# Fitting a nanobody to the helices, loop and strand of a YCII-related protein

A protein surface that mixes greasy side chains, charges and exposed backbone asks several things of a binder at once. Nonpolar groups need to be covered, while any polar group that loses its water needs a new partner. This site, on a YCII-related domain-containing protein from Alphaproteobacteria, has that mixed character: a helical stretch bearing methionines and an arginine, a serine-rich loop, and a strand.

The target sequence: MKPRFVLVVASSPKPGRESEYAEWYDLVHLPDVCKAKGVLNGRRLIALDSSPATPPGAQISVFDLDVEDPAAVMAEIMERTRSGEFGSSDSVDSASVKIWYYKPA

The starting nanobody: QVQLQESGGGLVQAGGSLRLSCVASGRTLSNYFMVWFRQAPGKERKFVAAILNENTFYAESVKGRFTISRDNAKNTVHLQMNSLKPEDTAVYYCHSLSISTREDYWGKGTQVTVSS

Predicted starting complex, target first:
Amino acid sequence: MKPRFVLVVASSPKPGRESEYAEWYDLVHLPDVCKAKGVLNGRRLIALDSSPATPPGAQISVFDLDVEDPAAVMAEIMERTRSGEFGSSDSVDSASVKIWYYKPA
Amino acid sequence: QVQLQESGGGLVQAGGSLRLSCVASGRTLSNYFMVWFRQAPGKERKFVAAILNENTFYAESVKGRFTISRDNAKNTVHLQMNSLKPEDTAVYYCHSLSISTREDYWGKGTQVTVSS
Repeated sequence: MKPRFVLVVASSPKPGRESEYAEWYDLVHLPDVCKAKGVLNGRRLIALDSSPATPPGAQISVFDLDVEDPAAVMAEIMERTRSGEFGSSDSVDSASVKIWYYKPA
Repeated sequence: QVQLQESGGGLVQAGGSLRLSCVASGRTLSNYFMVWFRQAPGKERKFVAAILNENTFYAESVKGRFTISRDNAKNTVHLQMNSLKPEDTAVYYCHSLSISTREDYWGKGTQVTVSS
């Protein structure tokens, strides 16, 4: 199914916490985000060794969305994180987080 | 103790502009999600705009009219509101959320009233 939008997230762990971050992301964060209304799926991508100049543990996540407004998805994720329903991790380097919305061409 | 204080609200005629500010004290919030919400009388609180690092997000109803920005040196977030409409009338709340700890803080709100 072709999504209306794609949410792209770049993020990195704090130095020395790469395994903790990856484990939390796969076991907690991806499942949580996929519970949000209109999130169809999600996957975590890691850089190939051949990729130029990526920080250790840096990753991109991609989420397919079927929503009218992608900002509503982010608002829901923020609220469910605030309430404790969605998990969080102290292993994330918050300053590294970058977020984009794309649409199929 | 972290506190958020909004300012810049007031009464303005339709088509006018206002600039809201939210100043944080007690802790640097440069790595927090900073969010503006608004609540009209008798309505649910609704998302307006958010910023994390350089990433900005807007509700569809305000795209192109409102701009969120952040001054980390002053621990302040702004909401520039242009082309205001009567339906923008609401109490505007500043909210912060740590994505790593779930710590969150709310301001007390500032009234924006747009007259026709």

Residues are numbered sequentially along each chain, not by an antibody scheme. Every structure and every effect on binding described here comes from computation, not measurement. Each variant is made from, and compared with, the best design so far, called the template. The starting nanobody fills that role to begin with.

## Around the target's methionines and serines

L97R, in the binder's CDR3, is predicted to destabilize the complex severely. The original leucine rests against the target's M78 and R82, whereas the arginine variant cannot be placed on the target with confidence. Leucine can cover both a methionine and the hydrocarbon stem of an arginine. Its replacement probably suffers from bringing a positive charge to a greasy spot that already has one beside it.

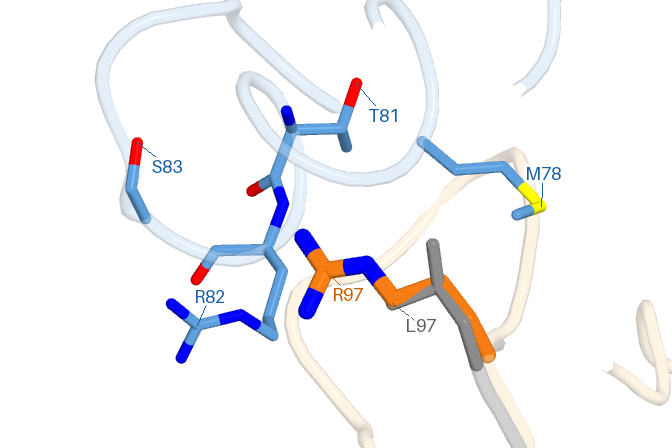
L97R beside the target's M78, T81, R82 and S83, with the old side chain in gray, the new one in orange and target residues in blue. These views use one predicted model apiece and draw its polar contacts as dashes; the text goes by what most predictions agree on, which may be fewer bonds.

Further along CDR3, S100L is predicted to be very harmful. The binder's S100 hydrogen-bonds through its backbone to the target's S88, and with leucine no reliable binding arrangement emerges. Leucine has the same backbone groups, so the side chain is the likely trouble: it is bulky and offers nothing to a polar loop.

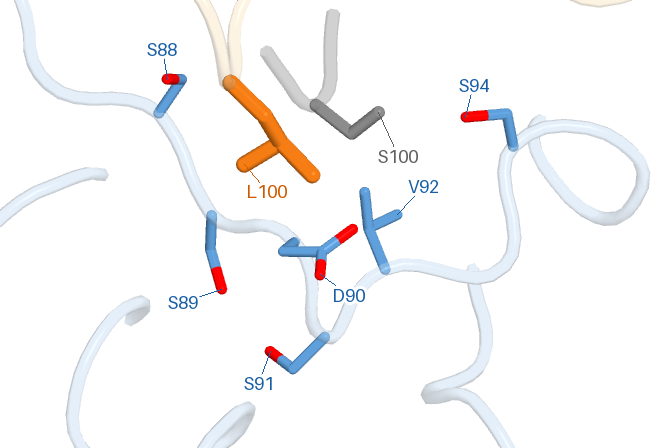
S100L, laid onto the template's pose, near the target's S88, S89, D90 and V92.

N53D, in CDR2, is predicted to be strongly deleterious. The asparagine touches the target's A95 and hydrogen-bonds to the backbone of S94 and V97, while the aspartate variant has no dependable placement. The two residues are almost the same shape, but asparagine's amide can donate hydrogen bonds and a charged carboxylate cannot. If backbone carbonyls are the partners, this edit leaves oxygen facing oxygen.

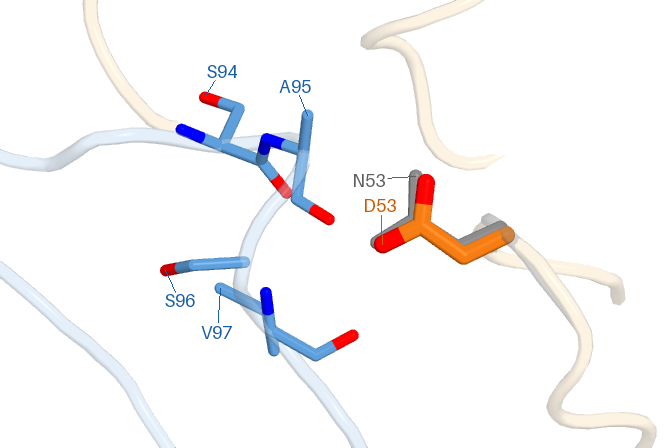
N53D, laid onto the template's pose, with the target's S94, A95, S96 and V97.

A large destabilization is also predicted for R102Y. This CDR3 arginine lies along the target's T81, G84 and S88 and hydrogen-bonds to S88. With tyrosine, the docking becomes uncertain. A rigid ring is plausibly a poor substitute for a long, flexible chain that can follow the surface where the helix gives way to the loop.

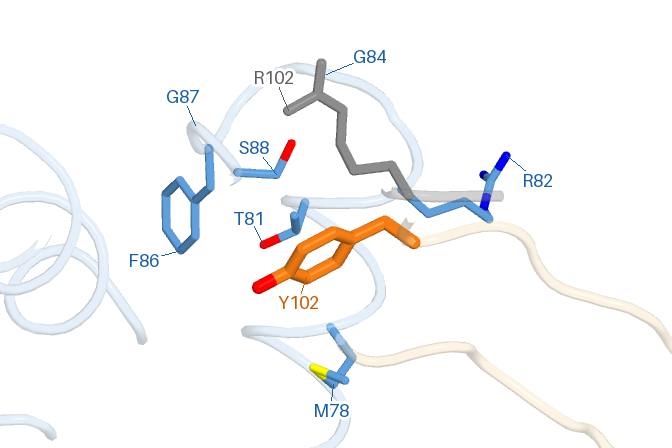
R102Y with the target's T81, R82, G84 and S88.

F33V, in CDR1, is predicted to do substantial harm. The binder's phenylalanine covers the target's M74 and M78, and the valine variant fails to settle convincingly on the target. Aromatic rings pair well with methionine's polarizable sulfur, and valine is probably too short to span the two side chains.

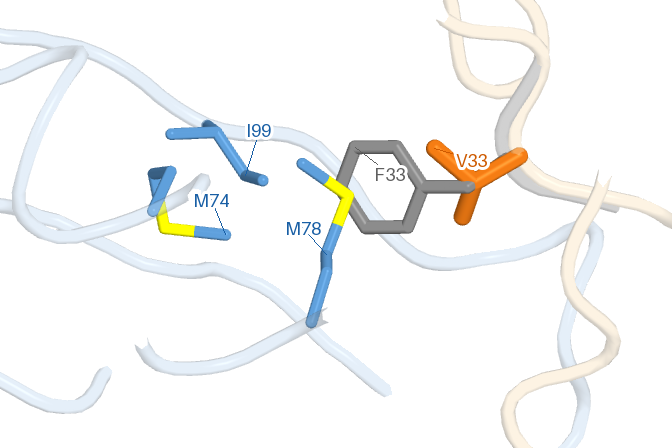
F33V next to the target's M74, M78 and I99.

## CDR2 and the target's strand

E54R is predicted to destabilize the complex greatly. The binder's E54 has no persistent contact with the target, yet the variant loses any well-defined binding position, so direct contacts do not explain the result. One possibility is that reversing the charge is costly with the target's K98 in the neighborhood.

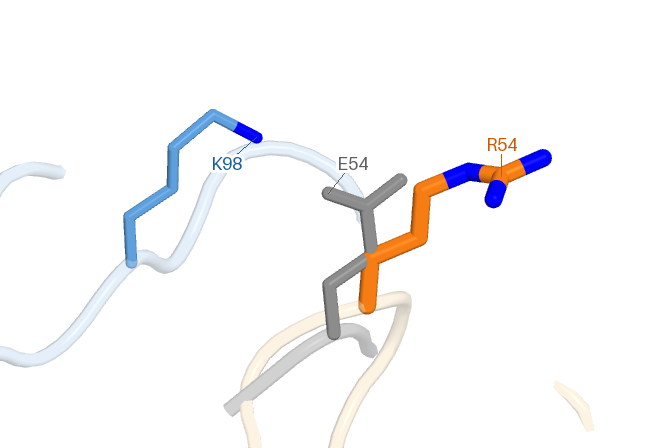
E54R and the target's K98.

For S100D, back in CDR3, the predicted effect is again strongly deleterious. The template's backbone hydrogen bond to the target's S88 gives way to an arrangement too uncertain to interpret. Polarity alone is evidently insufficient here. Aspartate may be repelled by the target's nearby D90, and it has no side-chain donor to offer the loop's carbonyls.

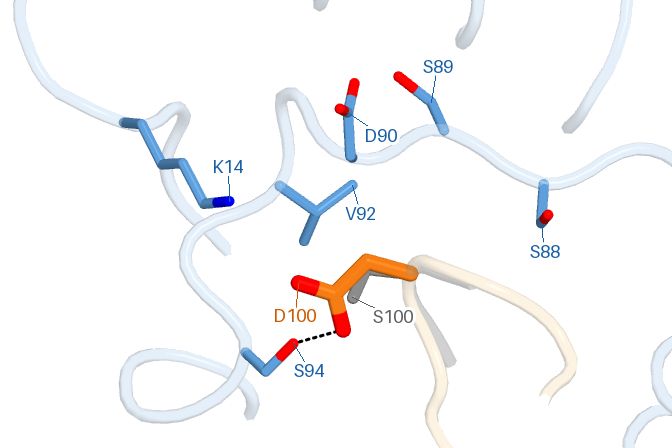
S100D among the target's K14, S88, S89, D90 and V92.

N55S, in CDR2, is predicted to stabilize the complex greatly, and the variant becomes the template. Asparagine hydrogen-bonds to the backbone of the target's V97 and I99 and leans against K98 and I99. Serine keeps only the hydrogen bond and packing with the target's I99. Since the design improves while shedding contacts, the contacts alone cannot account for the gain. Perhaps the shorter side chain lets CDR2 sit more comfortably against the strand.

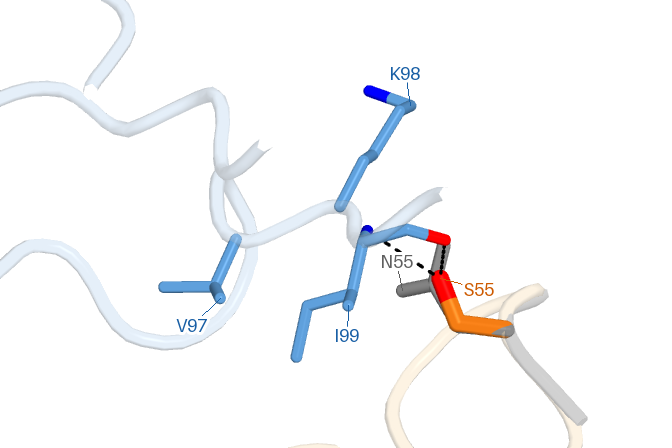
N55S along the target's V97, K98 and I99.

F57D, two positions on, is predicted to be highly harmful. The phenylalanine nestles against the target's M74, I99 and Y101, bridging helix and strand. With aspartate, no trustworthy complex is found. The edit likely costs twice, removing a broad nonpolar surface and putting a charge where it would be poorly solvated.

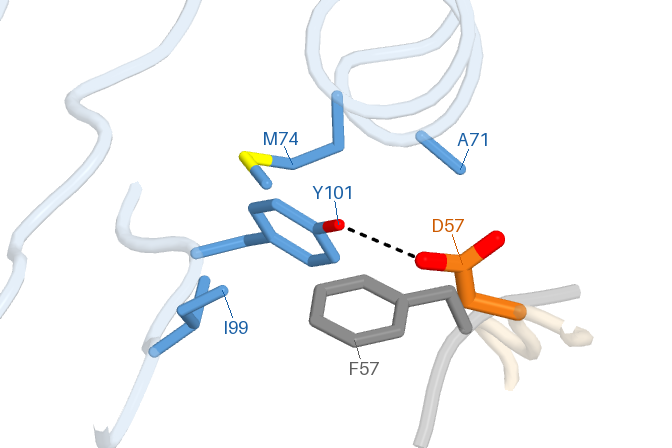
F57D with the target's A71, M74, I99 and Y101.

## CDR3 between helix and loop

The binder's I99Y is predicted to destabilize the complex markedly. In the template, this CDR3 isoleucine sits against the target's S94 and V97, but the tyrosine variant's position is unresolved. The space may suit a compact aliphatic group and be unable to take a long ring tipped with a hydroxyl.

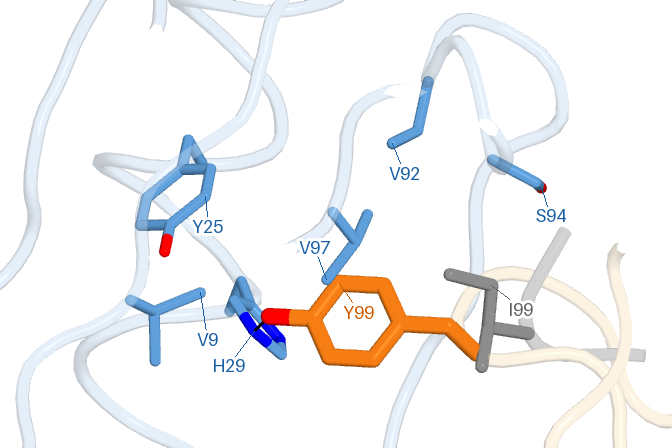
The binder's I99Y near the target's Y25, H29, V92, S94 and V97.

L97G is predicted to be severely deleterious. Glycine has no side chain to replace leucine's contacts with the target's M78 and R82, and the variant yields no credible docking. It also makes the backbone more flexible. Together with the arginine variant, this suggests that the position needs nonpolar bulk, beyond simply being uncharged.

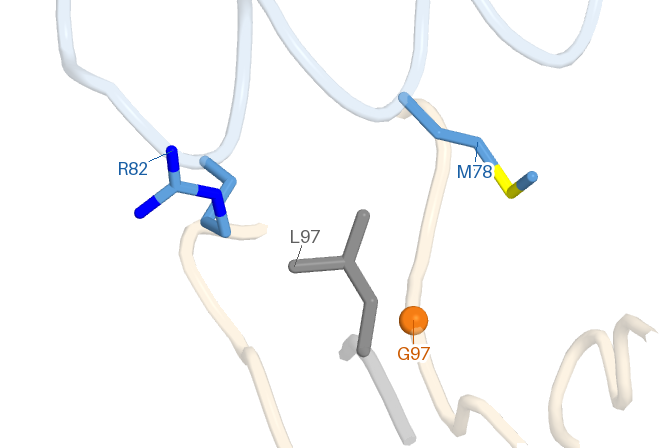
L97G beside the target's M78 and R82.

S100N is predicted to be beneficial, and it joins N55S in the template. The backbone hydrogen bond to the target's S88 survives, while the asparagine adds hydrogen bonds to the backbone of S89 and V92 and comes up against D90. There is a price elsewhere: the binder's I99 loses touch with the target's V97, and the binder's D104 loses its salt bridge to R82.

The variants at this position make a useful comparison. Leucine, aspartate and asparagine are broadly similar in shape, but only asparagine shares serine's ability to donate a hydrogen bond while staying neutral. That seems to be what the loop accepts, and the amide reaches partners that serine does not.

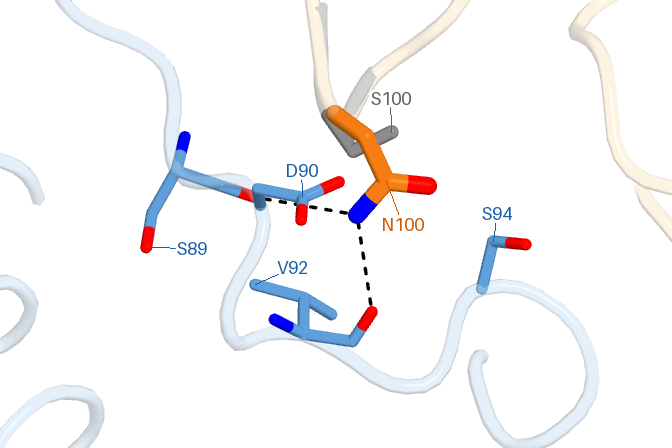
S100N with the target's S89, D90, V92 and S94.

## CDR1 and the short helix

N31G is predicted to be neutral, so the template is unchanged. The binder's asparagine rests on the target's S94 and A95, which glycine only grazes. That side-chain contact apparently contributes little, or its loss is offset by the backbone freedom glycine brings.

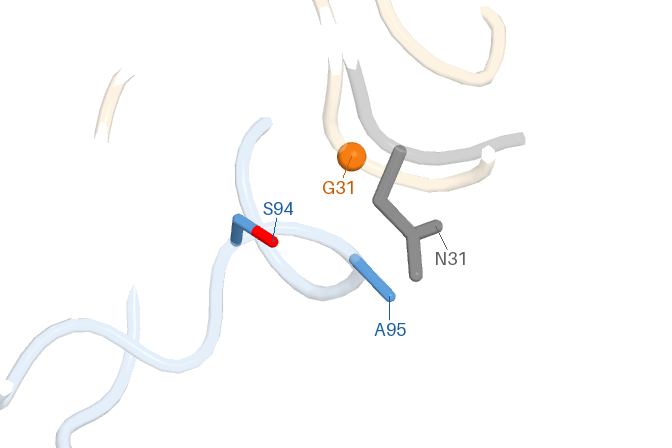
N31G next to the target's S94 and A95.

L29I is predicted to be harmful and is set aside. Neither residue at this binder position keeps up a contact with the target, so the interface offers no direct explanation. Moving the side chain's branch point closer to the backbone could alter how CDR1 folds.

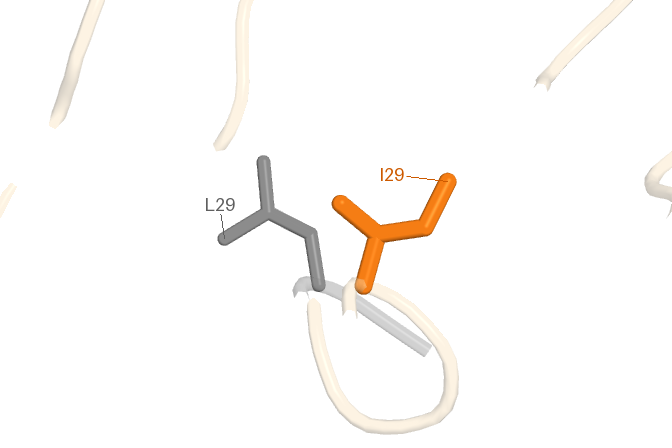
L29I, with no target residue close enough to be drawn.

L29I+S30I+N31G is predicted to stabilize the complex, and all three edits enter the template. The binder's position 29 still stays clear of the target. I30 now reaches the target's A95, where serine had no lasting contact, and G31 trades asparagine's packing on S94 and A95 for a backbone hydrogen bond to S94.

It is tempting to credit S30I, since the other two edits bring no predicted gain singly. But S30I is never tried alone, and glycine forms its hydrogen bond here though not as a single edit. The three may reshape the loop together, so the benefit belongs to the set.

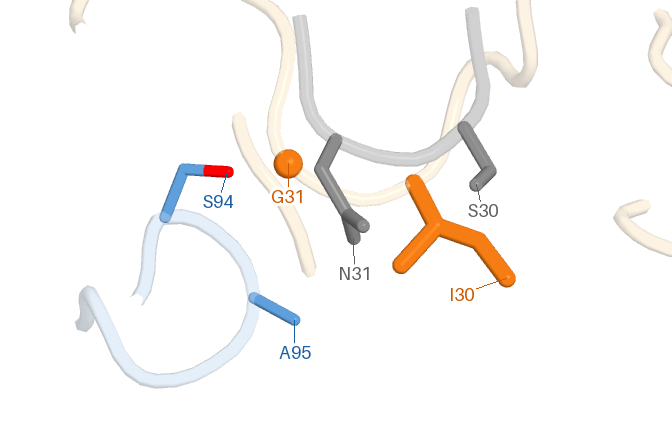
The S30I and N31G edits with the target's S94 and A95.

## The methionine patch and its surroundings

L97I is predicted to be deleterious, though less so than arginine or glycine were against their templates. The binder's leucine touches the target's M78 and R82, whereas isoleucine retains only R82. These isomers are about equally greasy, which points to shape: leucine branches farther from the backbone and appears better placed to reach the methionine. The template keeps L97.

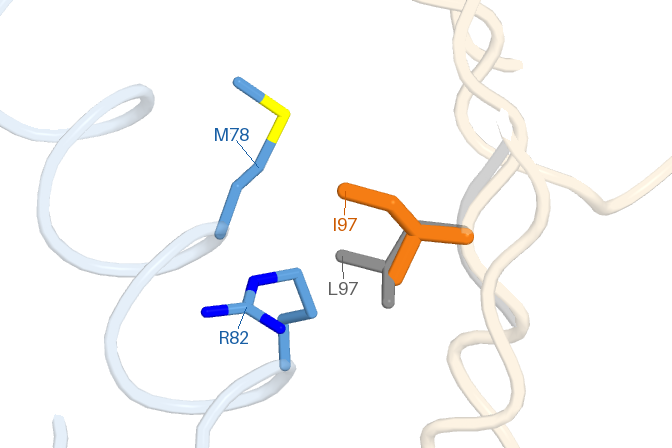
L97I beside the target's M78 and R82.

G31R+F33H+Y58E is predicted to destabilize the complex severely and is not carried forward. In the template, the binder's G31 hydrogen-bonds to the target's S94, F33 covers M74 and M78, and Y58 just brushes D69 and A71. The variant cannot be positioned reliably. Arginine might disturb the shape of CDR1, histidine is a smaller and more polar cover for methionines, and glutamate could be repelled by D69. None of these can be singled out as the cause.

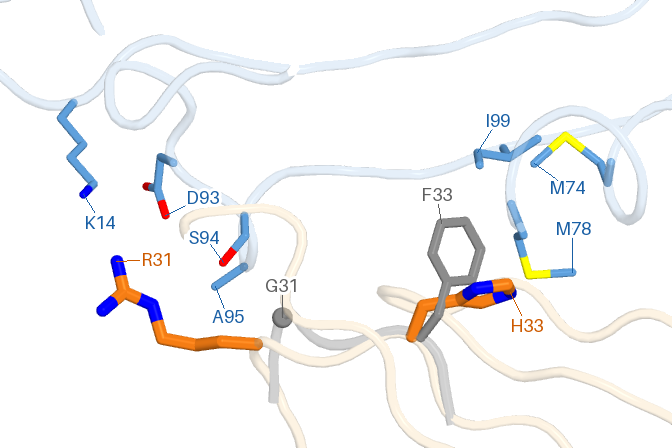
The G31R and F33H edits, laid onto the template's pose, near the target's M74, M78, S94 and A95.

## The whole interface

The best design overall carries L29I+S30I+N31G+N55S+S100N. It is predicted to form a much more stable complex than the starting nanobody, with a confidently modelled interface.

Its sequence: QVQLQESGGGLVQAGGSLRLSCVASGRTIIGYFMVWFRQAPGKERKFVAAILNESTFYAESVKGRFTISRDNAKNTVHLQMNSLKPEDTAVYYCHSLSINTREDYWGKGTQVTVSS

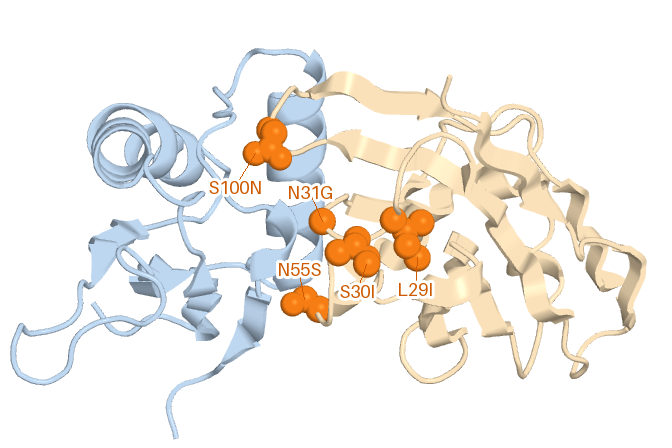
The final complex, with the target in pale blue, the binder in pale orange and the side chains that differ from the start as orange spheres.

The predictions favor a well-fitted nonpolar cover for the target's M74 and M78. The binder supplies it with aromatic rings at F33 and F57 and a leucine at 97, supported by F47 and A50, which no variant tests. Shrinking or charging the tested positions is disfavored, and even an isomer falls short at 97. Nearby, the binder's position 99 prefers isoleucine to tyrosine, and 102 prefers a flexible arginine to that same ring.

Along the target's exposed backbone, the predictions favor small, neutral hydrogen-bonding side chains: the binder's N53 against the target's S94 to V97, S55 against the target's I99, and N100 against the S88 to V92 loop. In CDR1, they support I29, I30 and G31 as a group, beside the target's S94 and A95. The substitutions to avoid at these margins are aspartate at binder position 53 or 100, leucine at 100, and arginine at 54, a position that matters in the predictions despite making no sustained contact.